The target was a Roadblock/LAMTOR2 domain-containing protein, and the binder was a 126-residue nanobody. The site combined a helical stretch bearing Asp10, Arg11, Ser14 and Met15, a helical stretch bearing Asp107, Tyr108, Ala111, Ala114, Ile115 and Asp117, and an acidic tail of Glu118 and Asp119.

Target sequence: MEYERTNILDRIFSMSSAVRYAAIYRNGELTSRQRDNVGGASSSESDKYEELFVNPALLTLIRQRGNLDCGGAHSLVVRYGNFYQLVVDLPGGHVSVCFELGSNPLDYADAVRAIFDED

Starting nanobody: QVQLQESGGGLVQAGGSLRLSCAASGGTRRIKLMAWFRQAPGKAREFAAGIDWSSGRTDYEDSVKGRFTISRDNAKNTMYLQMNSLKPEDTAVYYCAAESVLLFAAIRNENFYKYWGKGTQVTVSS

Folding the sequences together gives this model.
């Protein structure tokens, strides 16, 4: 399980040099990685708060809204001051990927989801 | 699981040609990208050529552009690398790689590819 998440994180970071952080939160387990030497890095404690509380709450709200008449939820993008965060909905949790501001996180939403669609 | 087998390597004189093949089997409908990487003695493995499996869109490393042609045969689930005007610096083990996630921007990045062949030796004599 830990080896499998390490491989998934390797593939996420290989998508683009603009990837600065990624986290997998599924089935009550959080695994995360930050690229070395990123500017304006958030702390590990605030990252836990984000993945354990903020992102689950946001996804709950957009799932509820999307299920009414928008075709469900797929993902969301948050522009923080220092970076973009792409949060992709998954069965049993989510994955979040933070990008440097010079990139467009929407270019990666389908690919991030597809990484988790394997047998 | 997708399985990849390279063939067609060998010894060739400078200026000659070779054609490499990579046959894919097992779960091949999942393949979205394929590529050739090569590793010369004492060097890091590097991208040579890649192809989007559905669209046929290609990308080439600058040093091989115009001399190498990547192609595919969807019916046989086989990728090819036609190598013309070979030079001694093309001497390397050539690896076939495949990936089930379609992201063309990552086509050159070896760490993106999930499936790998065992490699085939190409030696170009001067």
């Amino acid at each position: 399980m830990e080896y499998e998440r390490t491989n998934i994180l390797d593939r996420i970071f290989s998508m683009s040099s603009a990837v600065r952080y990624a986290a997998i939160y599924r089935n009550g387990e959080l695994t995360s990685r930050q690229r070395d030497n990123v500017g304006g890095a958030s702390s590990s404690e605030s990252d836990k708060y984000e993945e354990l509380f903020v992102n689950p709450a946001l996804l709950t709200l957009i799932r509820q809204r999307g299920n009414l008449d928008c075709g469900g939820a797929h993902s969301l993008v948050v522009r923080y001051g220092n970076f973009y965060q792409l949060v992709v909905d998954l069965p049993g949790g989510h994955v979040s990927v933070c990008f440097e501001l010079g990139s467009n996180p929407l270019d990666y939403a389908d690919a991030v989801r597809a990484i988790f669609d394997e047998d | 699981q997708v399985q990849l087998q390279e063939s067609g390597g060998g010894l060739v004189q400078a200026g000659g040609s070779l054609r490499l093949s990579c046959a894919a089997s097992g779960g091949t409908r999942r393949i979205k990208l394929m590529a050739w990487f090569r590793q010369a003695p004492g060097k890091a493995r590097e991208f040579a050529a890649g192809i989007d499996w559905s669209s046929g869109r290609t990308d080439y490393e600058d040093s091989v552009k115009g001399r190498f042609t990547i192609s595919r045969d969807n019916a046989k689930n086989t990728m090819y690398l036609q190598m013309n005007s070979l030079k001694p610096e093309d001497t390397a083990v050539y690896y076939c790689a495949a990936e089930s996630v379609l992201l063309f921007a990552a086509i050159r990045n070896e760490n993106f590819y999930k499936y790998w062949g065992k490699g085939t030796q190409v030696t170009v004599s001067s």

Residues are numbered sequentially along each chain, not by an antibody scheme. All structures and binding outcomes here were computed, and none was measured. Each trial edited the parent, meaning the best nanobody up to that point.

Trial 1 made the CDR3 edit Asn109→Thr. The asparagine had rested against the target's Ser14 and hydrogen-bonded to its backbone. Predicted binding was weaker. Threonine still touched Ser14 but lost the hydrogen bond, perhaps because its shorter side chain could not reach.

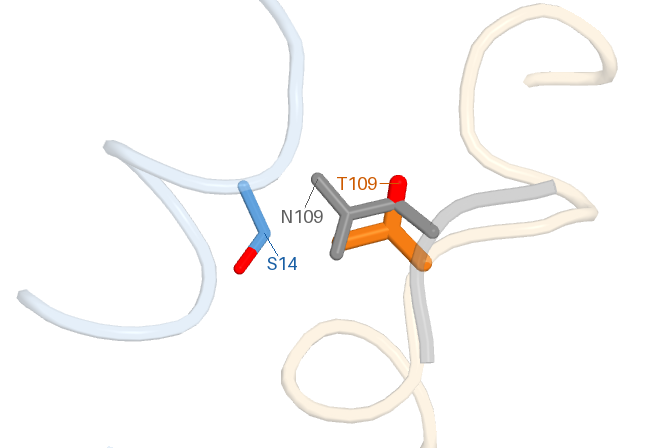
Asn109→Thr beside Ser14, with the old side chain gray, the new one orange and target residues blue. The close-ups each come from a single predicted structure, whose polar contacts are dashed; the text counts only contacts that most of the models share.

Trial 2 combined Glu99→Leu and Asn109→Asp in CDR3. Glu99 had formed a salt bridge with the target's Arg11 while lying near the like-charged Glu118, and Asn109 had bonded to Ser14. The pair was predicted to be severely damaging. No reliable bound arrangement emerged. Leucine offers nothing polar to Arg11, and aspartate lacks asparagine's hydrogen-bond donor, so either could have been responsible.

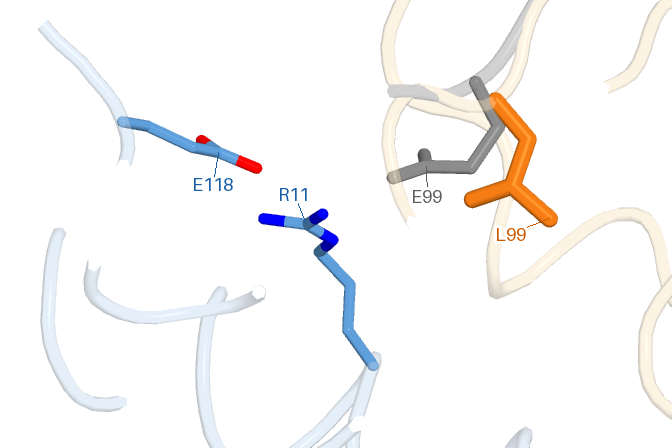
Glu99→Leu near target Arg11 and Glu118, overlaid on the parent's pose.

Trial 3 paired Arg30→Tyr in CDR1 with Phe112→Gly in CDR3. Arg30 had made a salt bridge with the target's Asp119, and Phe112 had leaned on its Met15. The modelled interaction got much weaker. The variant could not be placed with confidence, plausibly because it gave up both a charge pair and a large nonpolar side chain.

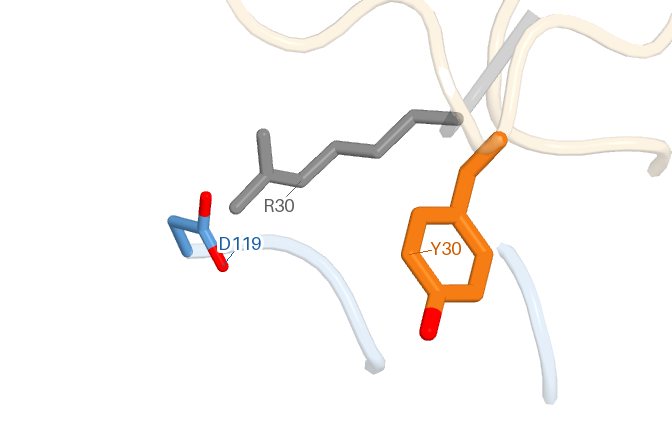
Arg30→Tyr near target Asp119, overlaid on the parent's pose.

Trial 4 introduced Leu103→Gly and Phe112→Leu. Leu103, in CDR3, had nestled against the target's Met15, Tyr108 and Ala111, while Phe112 also met Met15. Together the edits were predicted to be strongly deleterious. The binding geometry became uncertain, probably because both side chains covering the methionine had shrunk.

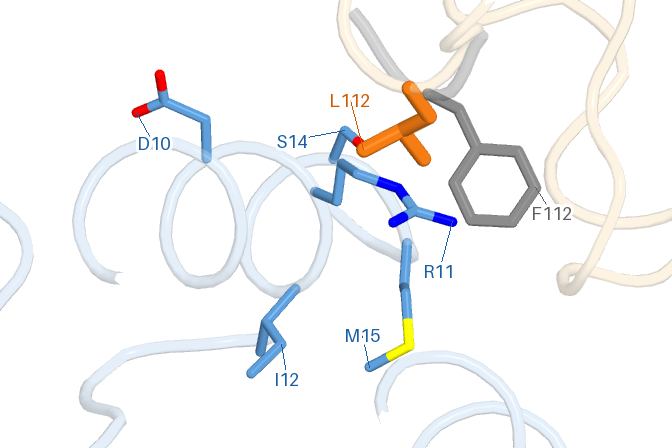
Phe112→Leu beside Asp10 through Met15 of the target, overlaid on the parent's pose.

Trial 5 made only Phe112→Tyr, adding a hydroxyl to the ring that lay against the target's Met15. Predicted binding was far weaker. Even this conservative edit left no convincing complex, suggesting a snug position with little room or no polar partner for a hydroxyl.

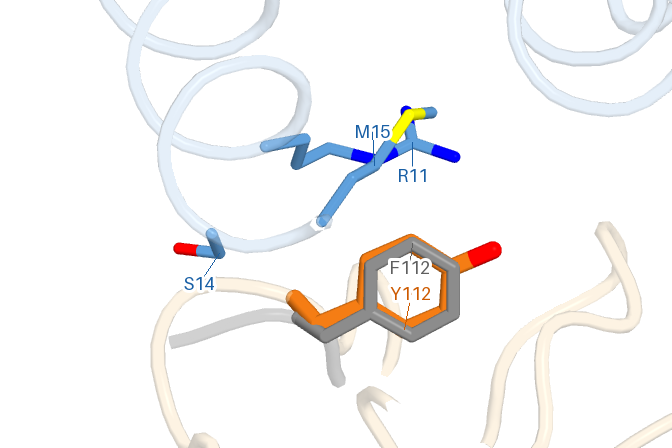
Phe112→Tyr with target Arg11, Ser14 and Met15.

Trial 6 joined Arg30→His to Val101→Lys. Arg30 had paired with the target's Asp119, and Val101, in CDR3, had sat on its Ala111, Ala114 and Ile115. The combination was predicted to be highly damaging. No dependable pose was found. Burying a lysine on that nonpolar patch would likely be costly, although the mostly uncharged histidine may also have contributed.

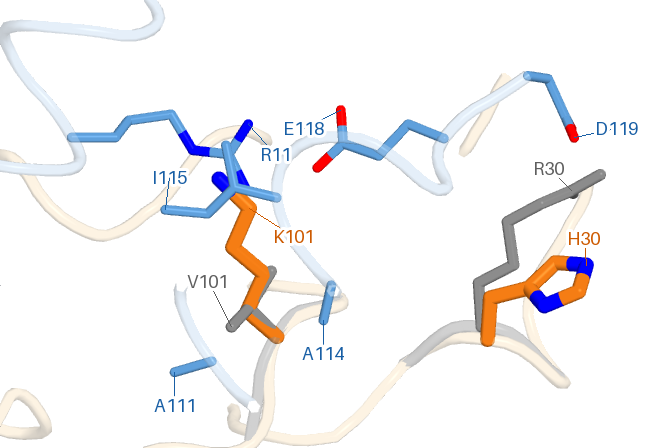
Val101→Lys and Arg30→His near target Arg11, Ala111, Ala114, Ile115, Glu118 and Asp119, overlaid on the parent's pose.

Trial 7 tested Leu103→Ala and Phe112→Ser, replacing the two residues that flanked the target's Met15. The modelled interaction weakened sharply. The nanobody had no well-defined placement, and the small replacements probably left too little surface to cover the methionine.

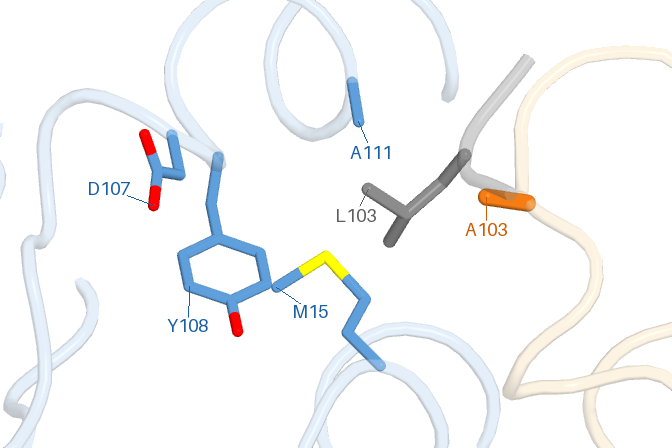
Leu103→Ala with target Met15, Asp107, Tyr108 and Ala111.

Trial 8 made the neighboring edits Leu102→Lys and Leu103→Pro. Leu102 had only grazed the target's Ala111, whereas Leu103 had lain against Met15, Tyr108 and Ala111. These edits were predicted to be very deleterious. The pose was unresolved. Proline may have distorted the loop as well as removing leucine's reach, but its effect could not be separated from lysine's.

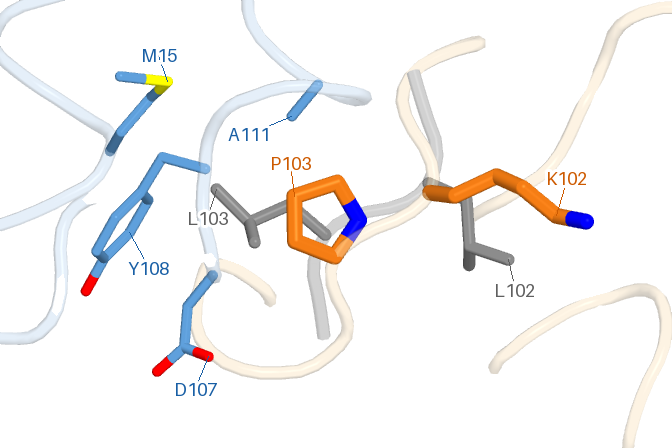
Leu103→Pro and Leu102→Lys near target Met15, Asp107, Tyr108 and Ala111, overlaid on the parent's pose.

Trial 9 brought together Glu99→Thr and Leu102→Ala. Glu99 had sat between the target's attracting Arg11 and repelling Glu118, and Leu102 had brushed Ala111. The pair was predicted to be advantageous, and this variant became the parent. Thr99 hydrogen-bonded to both Arg11 and Glu118, while Ala102 made no lasting contact. The backbones of the binder's Ser100 and Phe112 gained hydrogen bonds to Glu118 and Arg11 respectively, and its Tyr115 settled against Glu118, though Asn109 lost its bond to Ser14. A neutral hydroxyl plausibly suited the opposing charges better, but this trial alone could not apportion credit.

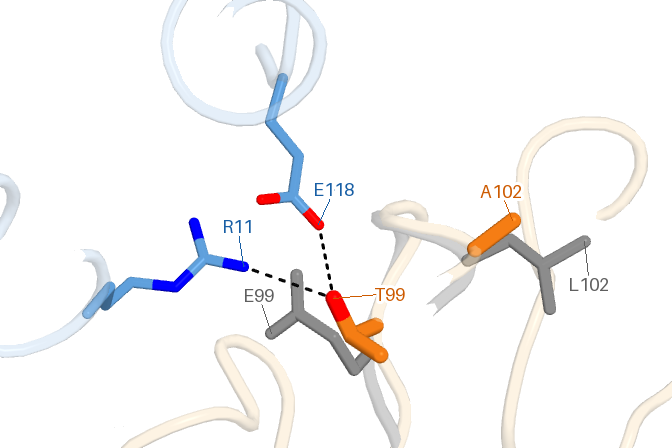
Glu99→Thr and Leu102→Ala, with target Arg11 and Glu118.

Trial 10 combined Arg29→Lys in CDR1 with Tyr113→Leu in CDR3. Neither old residue had touched the target consistently. Predicted binding was stronger, and both edits were carried forward. The replacements made no steady contact either, though the binder's Asn109 traded its packing against Ser14 for the backbone hydrogen bond. An indirect effect on loop shape was possible, but the contacts gave no clear explanation.

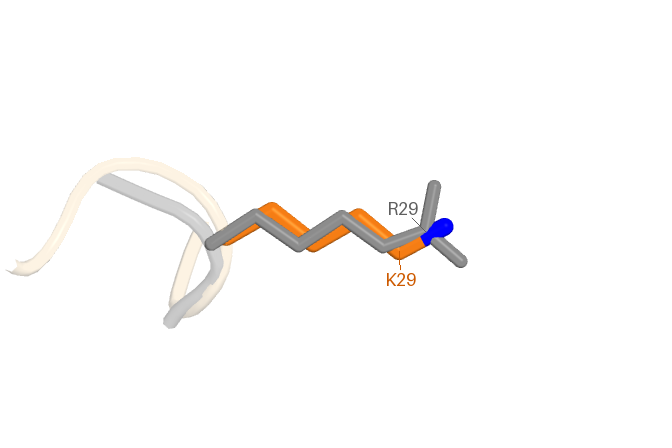
Arg29→Lys, with no target residue close enough to be drawn.

Trial 11 made Tyr115→Phe, removing the hydroxyl from a CDR3 ring that rested on the target's Glu118. The edit was predicted to be neutral, and the parent kept its tyrosine. Phenylalanine held the same contact, and the binder's Lys114 gained a hydrogen bond to the Glu118 backbone. The hydroxyl appeared dispensable.

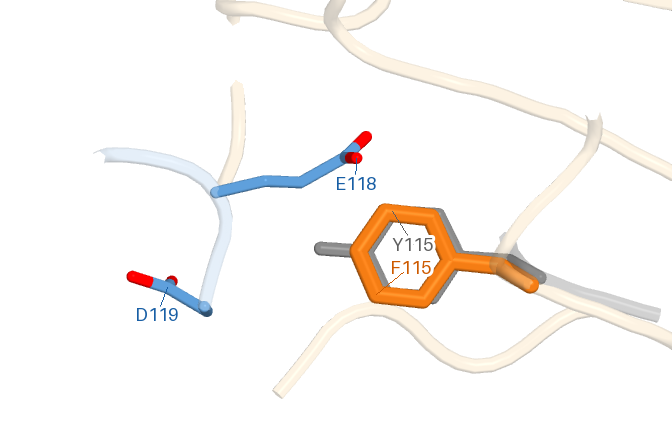
Tyr115→Phe with target Glu118 and Asp119.

Trial 12 introduced Asn111→Asp and Phe112→Glu in CDR3. Asn111 had skimmed the target's Asp10, Arg11 and Ser14. Phe112 had covered Met15 and bonded through its backbone to Arg11 and Ser14. The modelled interaction got far weaker. No credible complex formed in the prediction, perhaps because charge replaced a ring on nonpolar surface, or because the new acids approached Asp10.

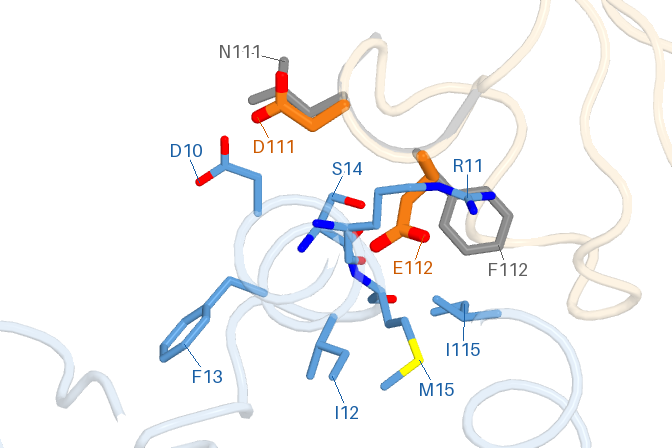
Phe112→Glu and Asn111→Asp near target Asp10 through Met15 and Ile115, overlaid on the parent's pose.

Trial 13 paired Thr99→Glu with Asn109→Thr. Thr99 had hydrogen-bonded to the target's Arg11 and Glu118, and Asn109 to its Ser14 backbone. Predicted binding fell steeply. Glu99 regained the salt bridge but again crowded Glu118 with like charge, and Thr109 merely touched Ser14. The binder's Ser100 lost its backbone bond and packing with Glu118, and its Ala106 left Met15. New bonds from its Lys114 and Tyr115 to Glu118 apparently did not compensate.

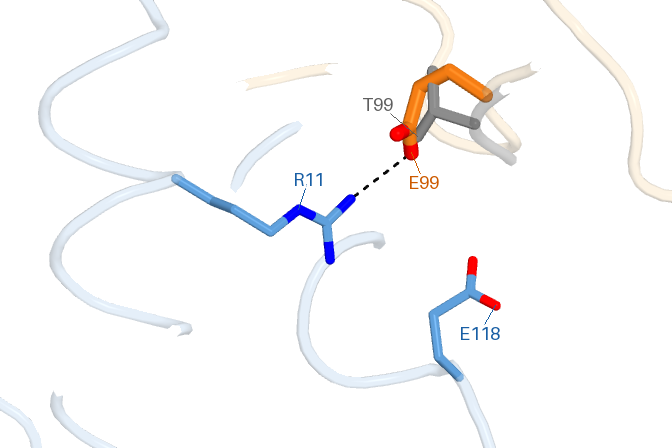
Thr99→Glu with target Arg11 and Glu118.

Trial 14 made Thr99→Glu alone, replacing the hydroxyl that linked the target's Arg11 and Glu118. This was predicted to be deleterious, though less so than the preceding pair. The salt bridge and repulsion both returned, and Glu118 lost the binder's Ser100 backbone bond and Tyr115 packing. This isolated a preference for threonine over glutamate, probably because repulsion outweighed the salt bridge.

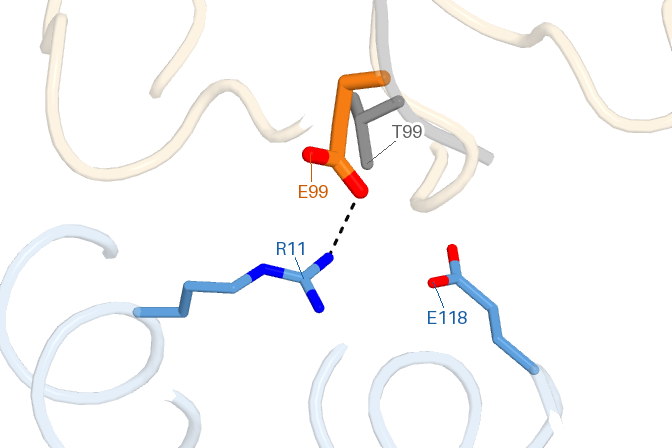
Thr99→Glu as a single edit, with target Arg11 and Glu118.

Trial 15 made Ser54→Asp in CDR2, where the serine had no persistent target contact. The edit was predicted to be beneficial and was kept. Asp54 also stayed clear of the target, but the binder's Thr28 gained backbone and side-chain hydrogen bonds to the target's Asp119. The aspartate may have repositioned the neighboring, positively charged CDR1, though the contacts did not establish this.

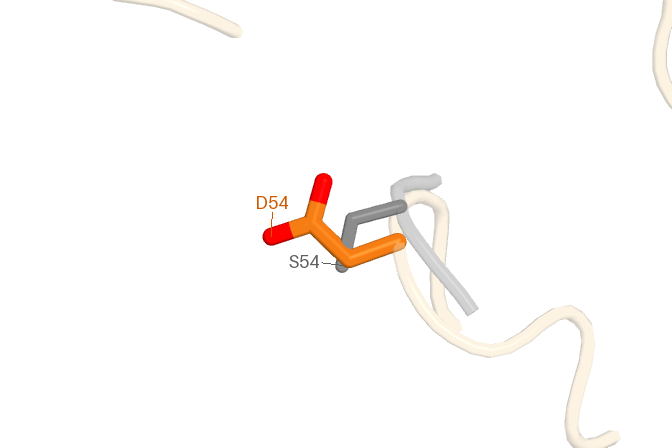
Ser54→Asp, with no target residue close enough to be drawn.

That variant was the best overall, carrying Arg29→Lys, Ser54→Asp, Glu99→Thr, Leu102→Ala and Tyr113→Leu. Its interface was confidently modelled, and its predicted binding was far stronger than the starting nanobody's.

Final nanobody: QVQLQESGGGLVQAGGSLRLSCAASGGTKRIKLMAWFRQAPGKAREFAAGIDWDSGRTDYEDSVKGRFTISRDNAKNTMYLQMNSLKPEDTAVYYCAATSVALFAAIRNENFLKYWGKGTQVTVSS

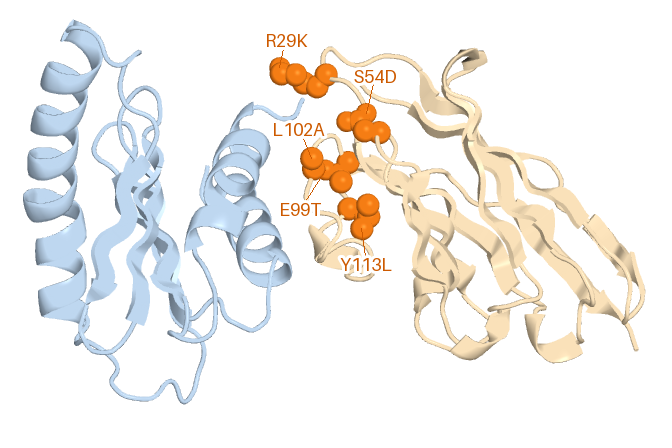
The final complex, with the target pale blue, the binder pale orange and side chains differing from the start shown as orange spheres.

The predictions favored a nonpolar CDR3 core, with Val101 on the target's Ala111, Ala114 and Ile115, and Leu103, Ala106 and Phe112 around its Met15. Phenylalanine at 112 was preferred even to tyrosine. Every variant that put small, charged or proline residues at binder positions 101, 103 or 112 was predicted to bind much more weakly, although those edits always came in pairs.

Around that core, the predictions favored neutral hydrogen-bonding side chains: Thr99 between the target's Arg11 and Glu118, Ser100 at Glu118, Asn109 at Ser14 and Thr28 at Asp119. The binder's Lys114 and an aromatic ring at 115, either tyrosine or phenylalanine, lined the acidic tail. Glutamate or threonine were the residues to avoid at 99 and 109 respectively, and predicted gains could also come from positions outside the interface, as with Asp54.